The target is the C-terminal domain-containing BetI-type transcriptional repressor from Nocardiopsis gilva, possibly just one domain of the full protein. Its site is a largely helical surface with an adjoining loop, where nonpolar side chains lie among charged ones.

Target sequence: MKRQPPATGALSVSWILLPVGGRGCQYHFKNRRGLLAGAMAYVDERATRYTTPSAEGTGDESGSGRDGSAADLLREIVLREVQDTPEVRGNSAVWGEMRAAAVFDASLRPLVAEATGRWNAALAAIIRDGQSDGSVPSGVDPARAAARLTTMIEGVSSRWLAGVMTTDEAHALLRDAVDAL

Starting minibinder, 73 residues: GSSRSSRRSLFSGETLVMLFVFAVQGLIKEEGEVSPEEIKEDAKNFIKEFGIDDDELKKEIKDAAKKIIAELE

Computed backbone of the complex, before any changes:
């Protein structure tokens, strides 16, 4: 799991501070799972910022460009998952190691599953918006399409980080995947 | 195999340092007031919870804590 884009563009900040199990933001790493959940919530907040298309920096939505379709928004979000900056590479690498660790450490699997589920749901919502605005065909199954996209992003990111493909090659694959909806 | 080579070493040292930094940065963002003493204790607890025995990695985590503390000032 590389990303956890939120359905609303921002995760609840109170979730970032609470360990699983729901006691106080002052819980300072009492156990490994709570620490990992907090760290990964912060990683997800960073990912939301660098994948969400920022308008021209206006303070409200009225100044933003709303001419784009939901399909255009989806394409932008998906492409921004791969950016050749230390922030994006670092965030992506941490998630990649988390996914690899969950293969051998079953205690990490709920964290990965929950993050993957939220990510799929966020993209599915955008796909449904595209069906409403006409930019995504009505015959597309939003949940399955979102799952295919997040799966492809994970594979592309893994190969991109390992040096198997360039940023431009990764973008070409991801653009093709979004356009094939 | 040894317990050190199994589950506690599933993350690279670089990822462990990043996980520590991200956890503390998230804490600072949400609370706004995390004292230097709390951050130092967080580093010690992180080292303990992840079973980190490598002296160089311990130093990297402690150095990361010092950098975060310096940035608060």
């Amino acid at each position: 799991m590389k990303r956890q884009p939120p359905a609303t563009g921002a995760l609840s900040v109170s979730w970032i501070l609470l360990p699983v199990g729901g006691r106080g933001c002052q819980y300072h790493f009492k156990n490994r799972r709570g620490l990992l959940a907090g760290a990964m919530a912060y990683v997800d907040e960073r990912a939301t910022r660098y994948t969400t298309p920022s308008a021209e920096g206006t303070g409200d939505e009225s100044g933003s460009g709303r001419d784009g379709s939901a399909a255009d928004l989806l394409r932008e979000i998906v492409l921004r998952e791969v950016q050749d900056t230390p922030e994006v590479r670092g965030n992506s690498a941490v998630w990649g190691e988390m996914r690899a660790a969950a293969v051998f450490d079953a205690s990490l699997r709920p964290l990965v599953a929950e993050a993957t589920g939220r990510w799929n749901a966020a993209l599915a919502a955008i796909i449904r918006d595209g069906q409403s605005d006409g930019s995504v065909p009505s015959g597309v199954d939003p949940a399955r399409a979102a799952a295919r996209l997040t799966t492809m992003i994970e594979g592309v990111s893994s190969r991109w980080l390992a040096g198997v493909m360039t940023t431009d090659e990764a973008h070409a694959l991801l653009r093709d995947a979004v356009d094939a909806l | 195999g040894s317990s050190r080579s199994s589950r506690r070493s599933l993350f690279s040292g670089e990822t462990l340092v990043m996980l520590f930094v991200f956890a503390v940065q998230g804490l600072i963002k949400e609370e706004g007031e995390v004292s230097p003493e709390e951050i130092k204790e967080d580093a010690k607890n992180f080292i303990k919870e992840f079973g980190i025995d490598d002296d160089e990695l311990k130093k990297e985590i402690k150095d990361a804590a010092k950098k975060i503390i310096a940035e608060l000032e």

All structures and outcomes here are computed predictions, and none has been tested by experiment.

The binder's first helix lies across target Leu36, Ala39, Tyr42 and Val94. Its second helix meets the region from target His28 to Leu36, and its N-terminal loop runs past target Glu97 and Ala101. Each step changes the incumbent, the best design so far, and is judged against it.

Step 1 makes V24Q and F46R, and the binder is predicted to hold the target far more loosely. Binder Val24 only grazes target Phe29, while binder Phe46 rests against target Leu35. The variant has no reliable modelled placement. Both changes put polar groups in place of nonpolar ones, which may disturb the interface or the binder's own core, but their effects cannot be separated.

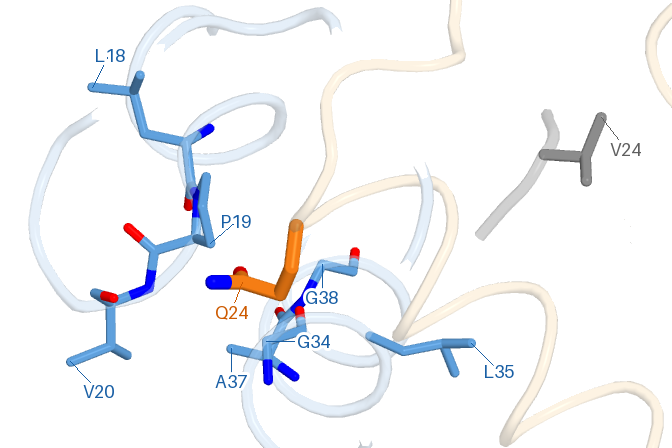
V24Q, with the variant laid onto the earlier pose near target Gly34, Leu35 and Gly38; the old side chain is gray, the new one orange and the target's residues blue. Here and below, any dashes link polar atoms that lie close in one sampled model; the discussion ignores those that don't recur across predictions.

As far as predicted binding goes, R7W in step 2 is neutral. Binder Arg7 forms a salt bridge with target Asp105. Tryptophan hydrogen-bonds to that aspartate and adds contacts with target Arg32, Arg33, Leu36 and Leu108. However, the binder shifts and its first helix loses contacts with target Val94 and Ala39, so gains and losses may cancel. The incumbent stays.

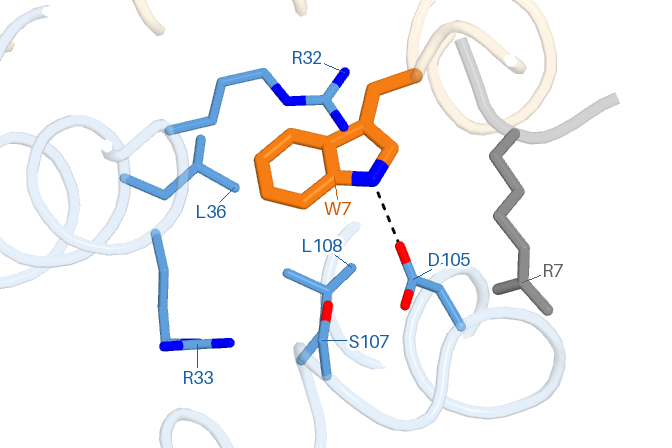
R7W, with the old binder laid onto the new pose, near target Arg32, Leu36, Asp105 and Leu108.

The L19A variant of step 3 is expected to bind far less strongly. Binder Leu19 reaches both Leu36 and Val94 of the target, and with alanine no dependable complex emerges. A methyl group is presumably too small to fill the nonpolar space between these two helices.

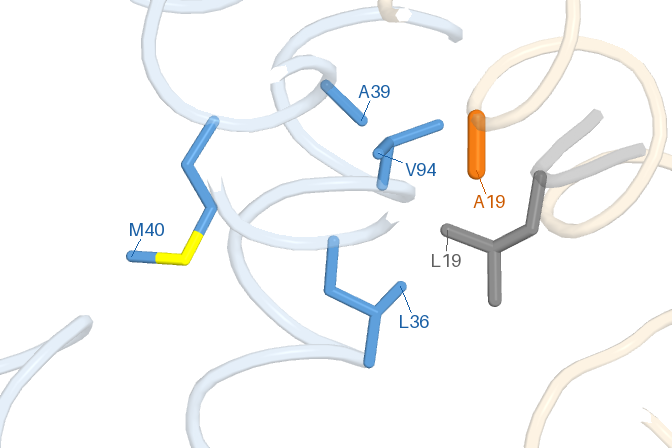
L19A among target Leu36, Ala39, Met40 and Val94.

With E38R and N45L in step 4, the binder is predicted to grip more tightly. Binder residue 38 gives up target His28 for a faint contact with Phe29. Binder Asn45 only brushes those two residues, whereas leucine lies against target Lys30, whose long side chain offers nonpolar surface. The pose also shifts, bringing the first helix against target Trp15 and Ile16. Neither change can be credited alone, and both enter the new incumbent.

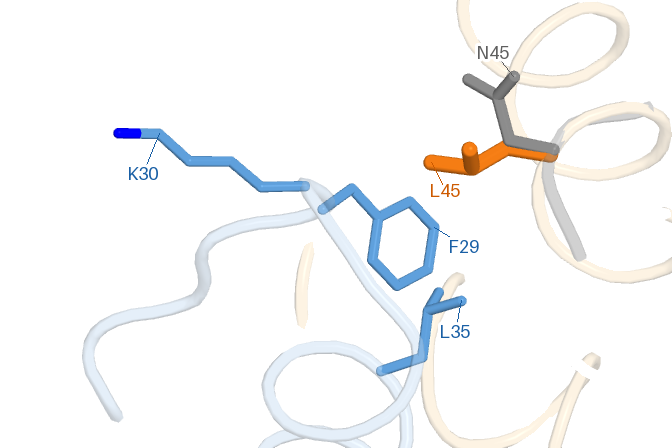
N45L, with the old binder laid onto the new pose, beside target Phe29, Lys30 and Leu35.

For modelled binding, the pairing of F22L and E56D in step 5 is strongly detrimental. Binder Phe22 touches target Ile16, Ala39, Tyr42, Val43 and Arg46. Leucine keeps all but Ile16, and binder Leu19 loses target Ala39. Binder residue 56 has almost no contact to lose. The smaller side chain at 22 is the likelier cause, although this step does not isolate it.

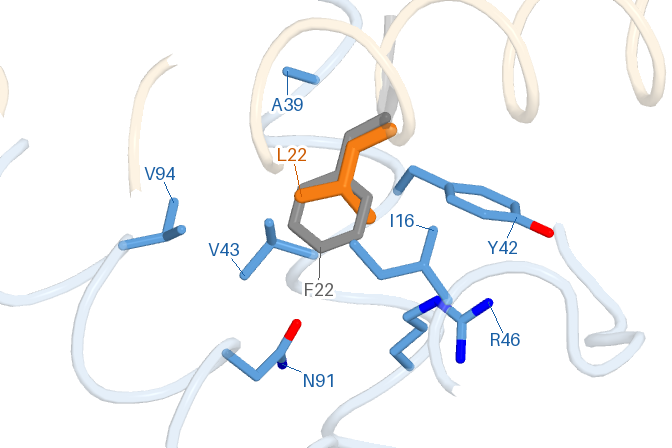
F22L among target Ile16, Ala39, Tyr42, Val43 and Arg46.

Step 6 gives the L27A variant, which is predicted to bind far more strongly. Binder residue 27 touches target Phe29 both as leucine and as alanine. Elsewhere, binder Arg38 gains a hydrogen bond to the backbone of target Tyr27, while contacts with target Trp15, Ile16 and Gly22 disappear. Removing bulk may let the target's loop settle more comfortably against the binder. The incumbent now carries L27A, E38R and N45L.

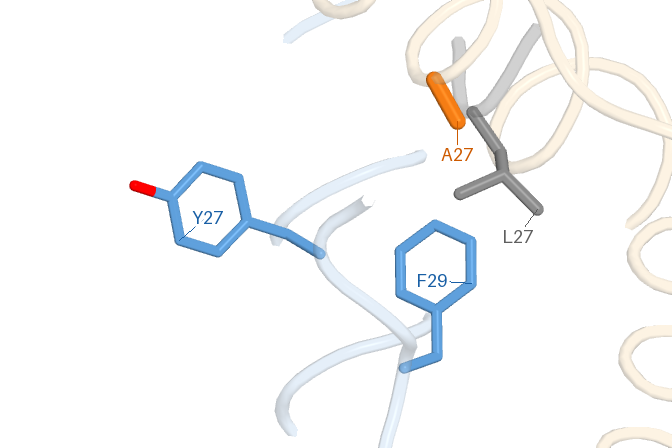
L27A beside target Tyr27 and Phe29.

With G51E, step 7, the binder is computed to bind about as well as the incumbent. Binder residue 51 sits in a loop and has no lasting contact with the target as either glycine or glutamate. A few contacts appear elsewhere without evident benefit, and the change is not kept.

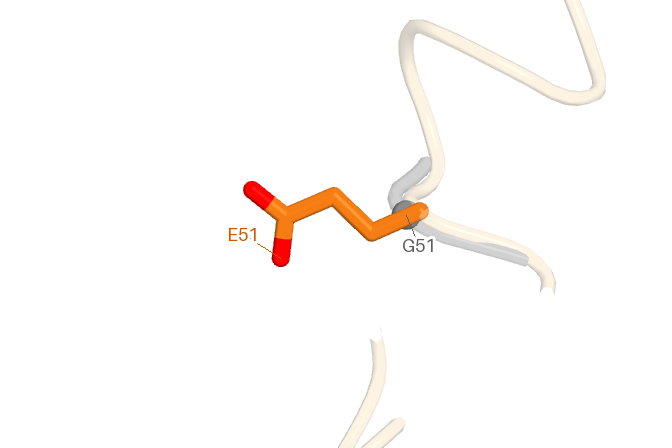
G51E, with no target residue close enough to be drawn.

Step 8 combines M18L and D42L, to the detriment of predicted binding. Binder residue 18 keeps target Val94 and adds Gly90. Binder Asp42 lies against target Phe29, but leucine only skims Phe29 and Leu35. Binder Leu19 and Ala23 both lose target Ala39, and Ala23 loses Phe29 too, suggesting that the first helix sits less well.

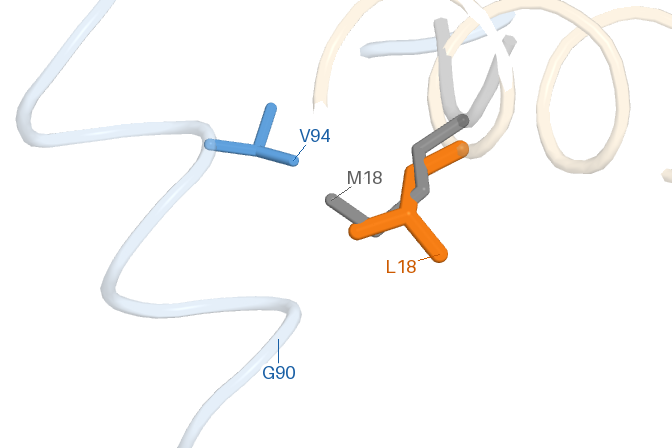
M18L beside target Gly90 and Val94.

The variant with R7F and G26A, step 9, is expected to bind less strongly. Binder Arg7 has no persistent contact in this incumbent, and phenylalanine finds target Arg32. Binder Gly26 lightly touches target Tyr42, whereas alanine meets Gly38. The added methyl may crowd the target's helix, but the contacts do not explain the decline, and either change could be responsible.

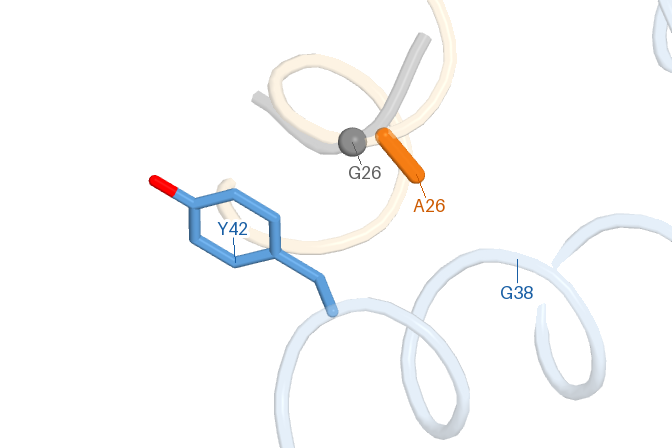
G26A beside target Gly38 and Tyr42.

In step 10, G26A and F50M together give a looser predicted hold. Binder Ala26 again meets target Gly38. Binder Phe50 covers target Arg32, Leu35 and Leu36, but methionine misses Leu35, as does binder Leu45 in this variant. Poorer coverage of that leucine is a plausible cause.

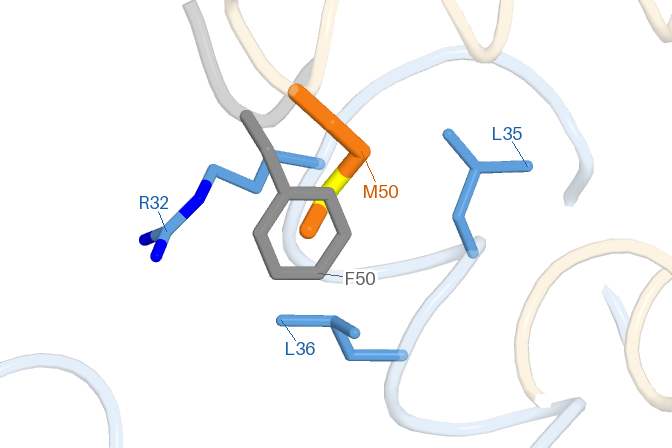
F50M beside target Arg32, Leu35 and Leu36.

Step 11 takes M18L alone, and its effect on modelled binding is neutral. Methionine and leucine, nonpolar and similar in size, both contact target Val94. This points to D42L, alone or in combination, as the trouble in step 8. The incumbent keeps Met18.

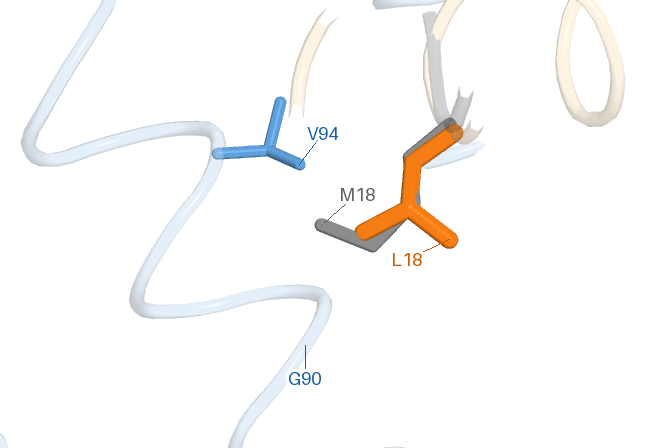
M18L as a single change, near target Gly90 and Val94.

The F50M variant of step 12 is predicted to bind less strongly. Once more, binder residue 50 retains target Arg32 and Leu36 and lets go of Leu35. A slender, flexible chain apparently cannot cover this patch as a flat ring does. F50M could therefore account for step 10 without G26A.

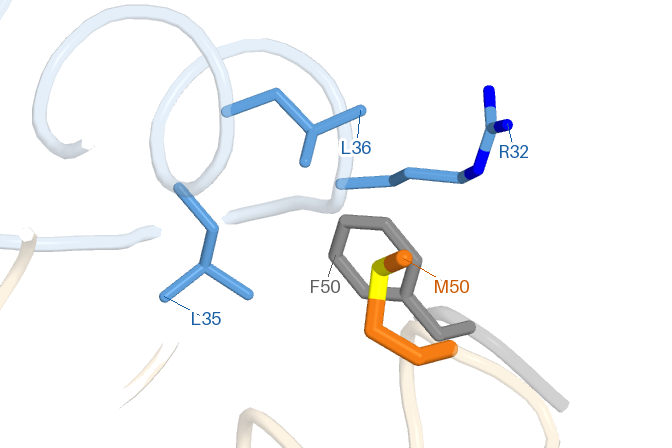
F50M as a single change, near target Arg32, Leu35 and Leu36.

Given S12N and L19I in step 13, the binder is expected to attach more loosely. Binder Ser12 hydrogen-bonds to target Glu97 through both backbone and side chain. Asparagine makes neither bond, and binder Thr15 loses its own bond to Glu97. Isoleucine at binder position 19 keeps target Leu36 but trades Ala39 for Met98. The broken polar network, the altered nonpolar fit or both may be to blame.

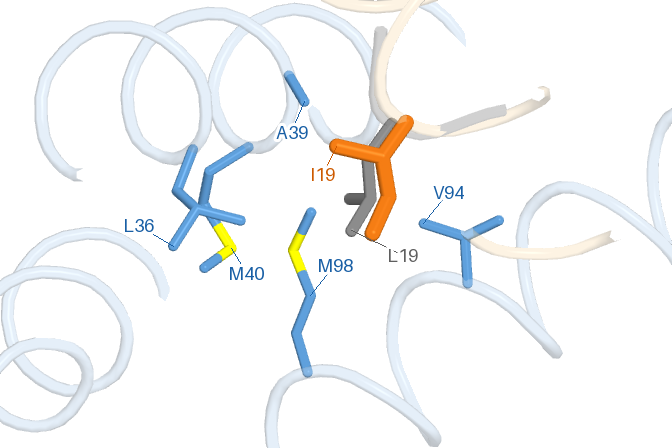
L19I among target Leu36, Ala39, Val94 and Met98.

Where predicted binding is concerned, F22N with F50L in step 14 is strongly detrimental. Asparagine at binder position 22 still touches target Ala39, Tyr42 and Val43 and hydrogen-bonds to Arg46. Leucine at 50 scarcely reaches target Arg32, Leu35 and Leu36, and neighboring contacts with target Leu36, Phe29 and Glu45 are lost. The new hydrogen bond does not appear to make up for removing two aromatic rings.

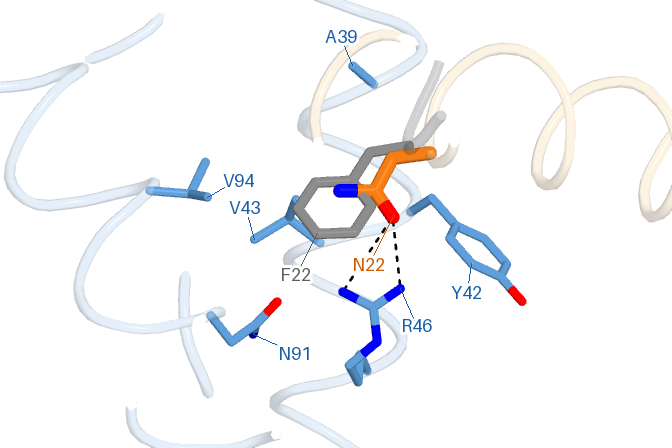
F22N among target Ala39, Tyr42, Val43 and Arg46.

The F50Y variant of step 15 is computed to bind far less strongly. Like methionine, tyrosine at binder position 50 keeps target Arg32 and Leu36 but loses Leu35. The binder also shifts, parting its Leu19 and Ala23 from target Ala39 and its Leu45 from Leu35. Being aromatic is evidently not enough, and the hydroxyl may be too bulky or too polar here.

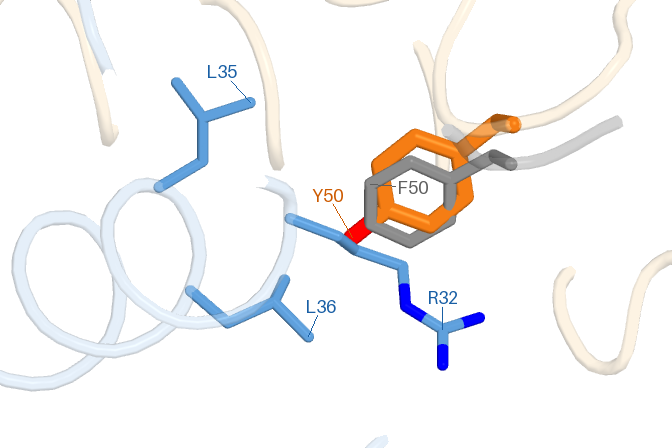
F50Y beside target Arg32, Leu35 and Leu36.

With L45S in step 16, the predicted grip is far looser. Binder Leu45 contacts target Phe29, Lys30 and Leu35, while serine only grazes Phe29. Binder Arg38 also loses its hydrogen bond to the backbone of target Tyr27. The leucine seems to supply nonpolar contact and help hold the target's loop in place.

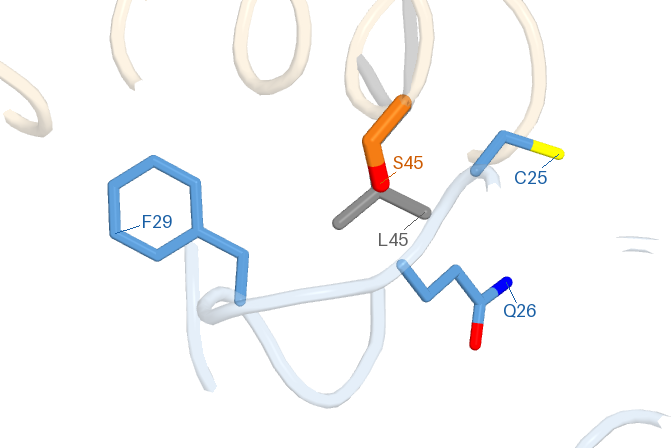
L45S, with the old binder laid onto the new pose, near target Cys25, Gln26 and Phe29.

The best design is thus the incumbent from step 6, carrying L27A, E38R and N45L. It is predicted to bind far better than the starting design, and its modelled interface is confident.

Final sequence: GSSRSSRRSLFSGETLVMLFVFAVQGAIKEEGEVSPERIKEDAKLFIKEFGIDDDELKKEIKDAAKKIIAELE

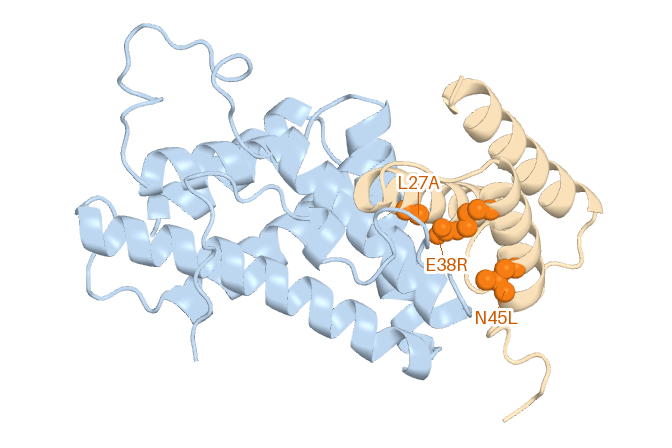
The final complex, with the target pale blue, the binder pale orange and the side chains that differ from the start as orange spheres.

For this target, the predictions favor a well-fitted nonpolar core. They want leucine at binder position 19 against target Leu36 and Ala39, and phenylalanine at 50 over target Arg32, Leu35 and Leu36. Phe22, against target Ala39, Tyr42, Val43 and Arg46, and Phe46, against Leu35, also look worth keeping, though both are only tested in paired changes.

Around target Phe29, the predictions favor a small alanine at binder position 27 and a larger leucine at 45. In the best model, binder Arg38 bonds to the backbone of target Tyr27, and binder Ser12 and Thr15 offer hydroxyls to target Glu97. Binder positions 7, 18 and 51 tolerate tryptophan, leucine and glutamate respectively, with no predicted gain. The changes to avoid are shrinking Leu19, making Leu45 small and polar, restoring bulk at 27, and replacing Phe50, even with tyrosine.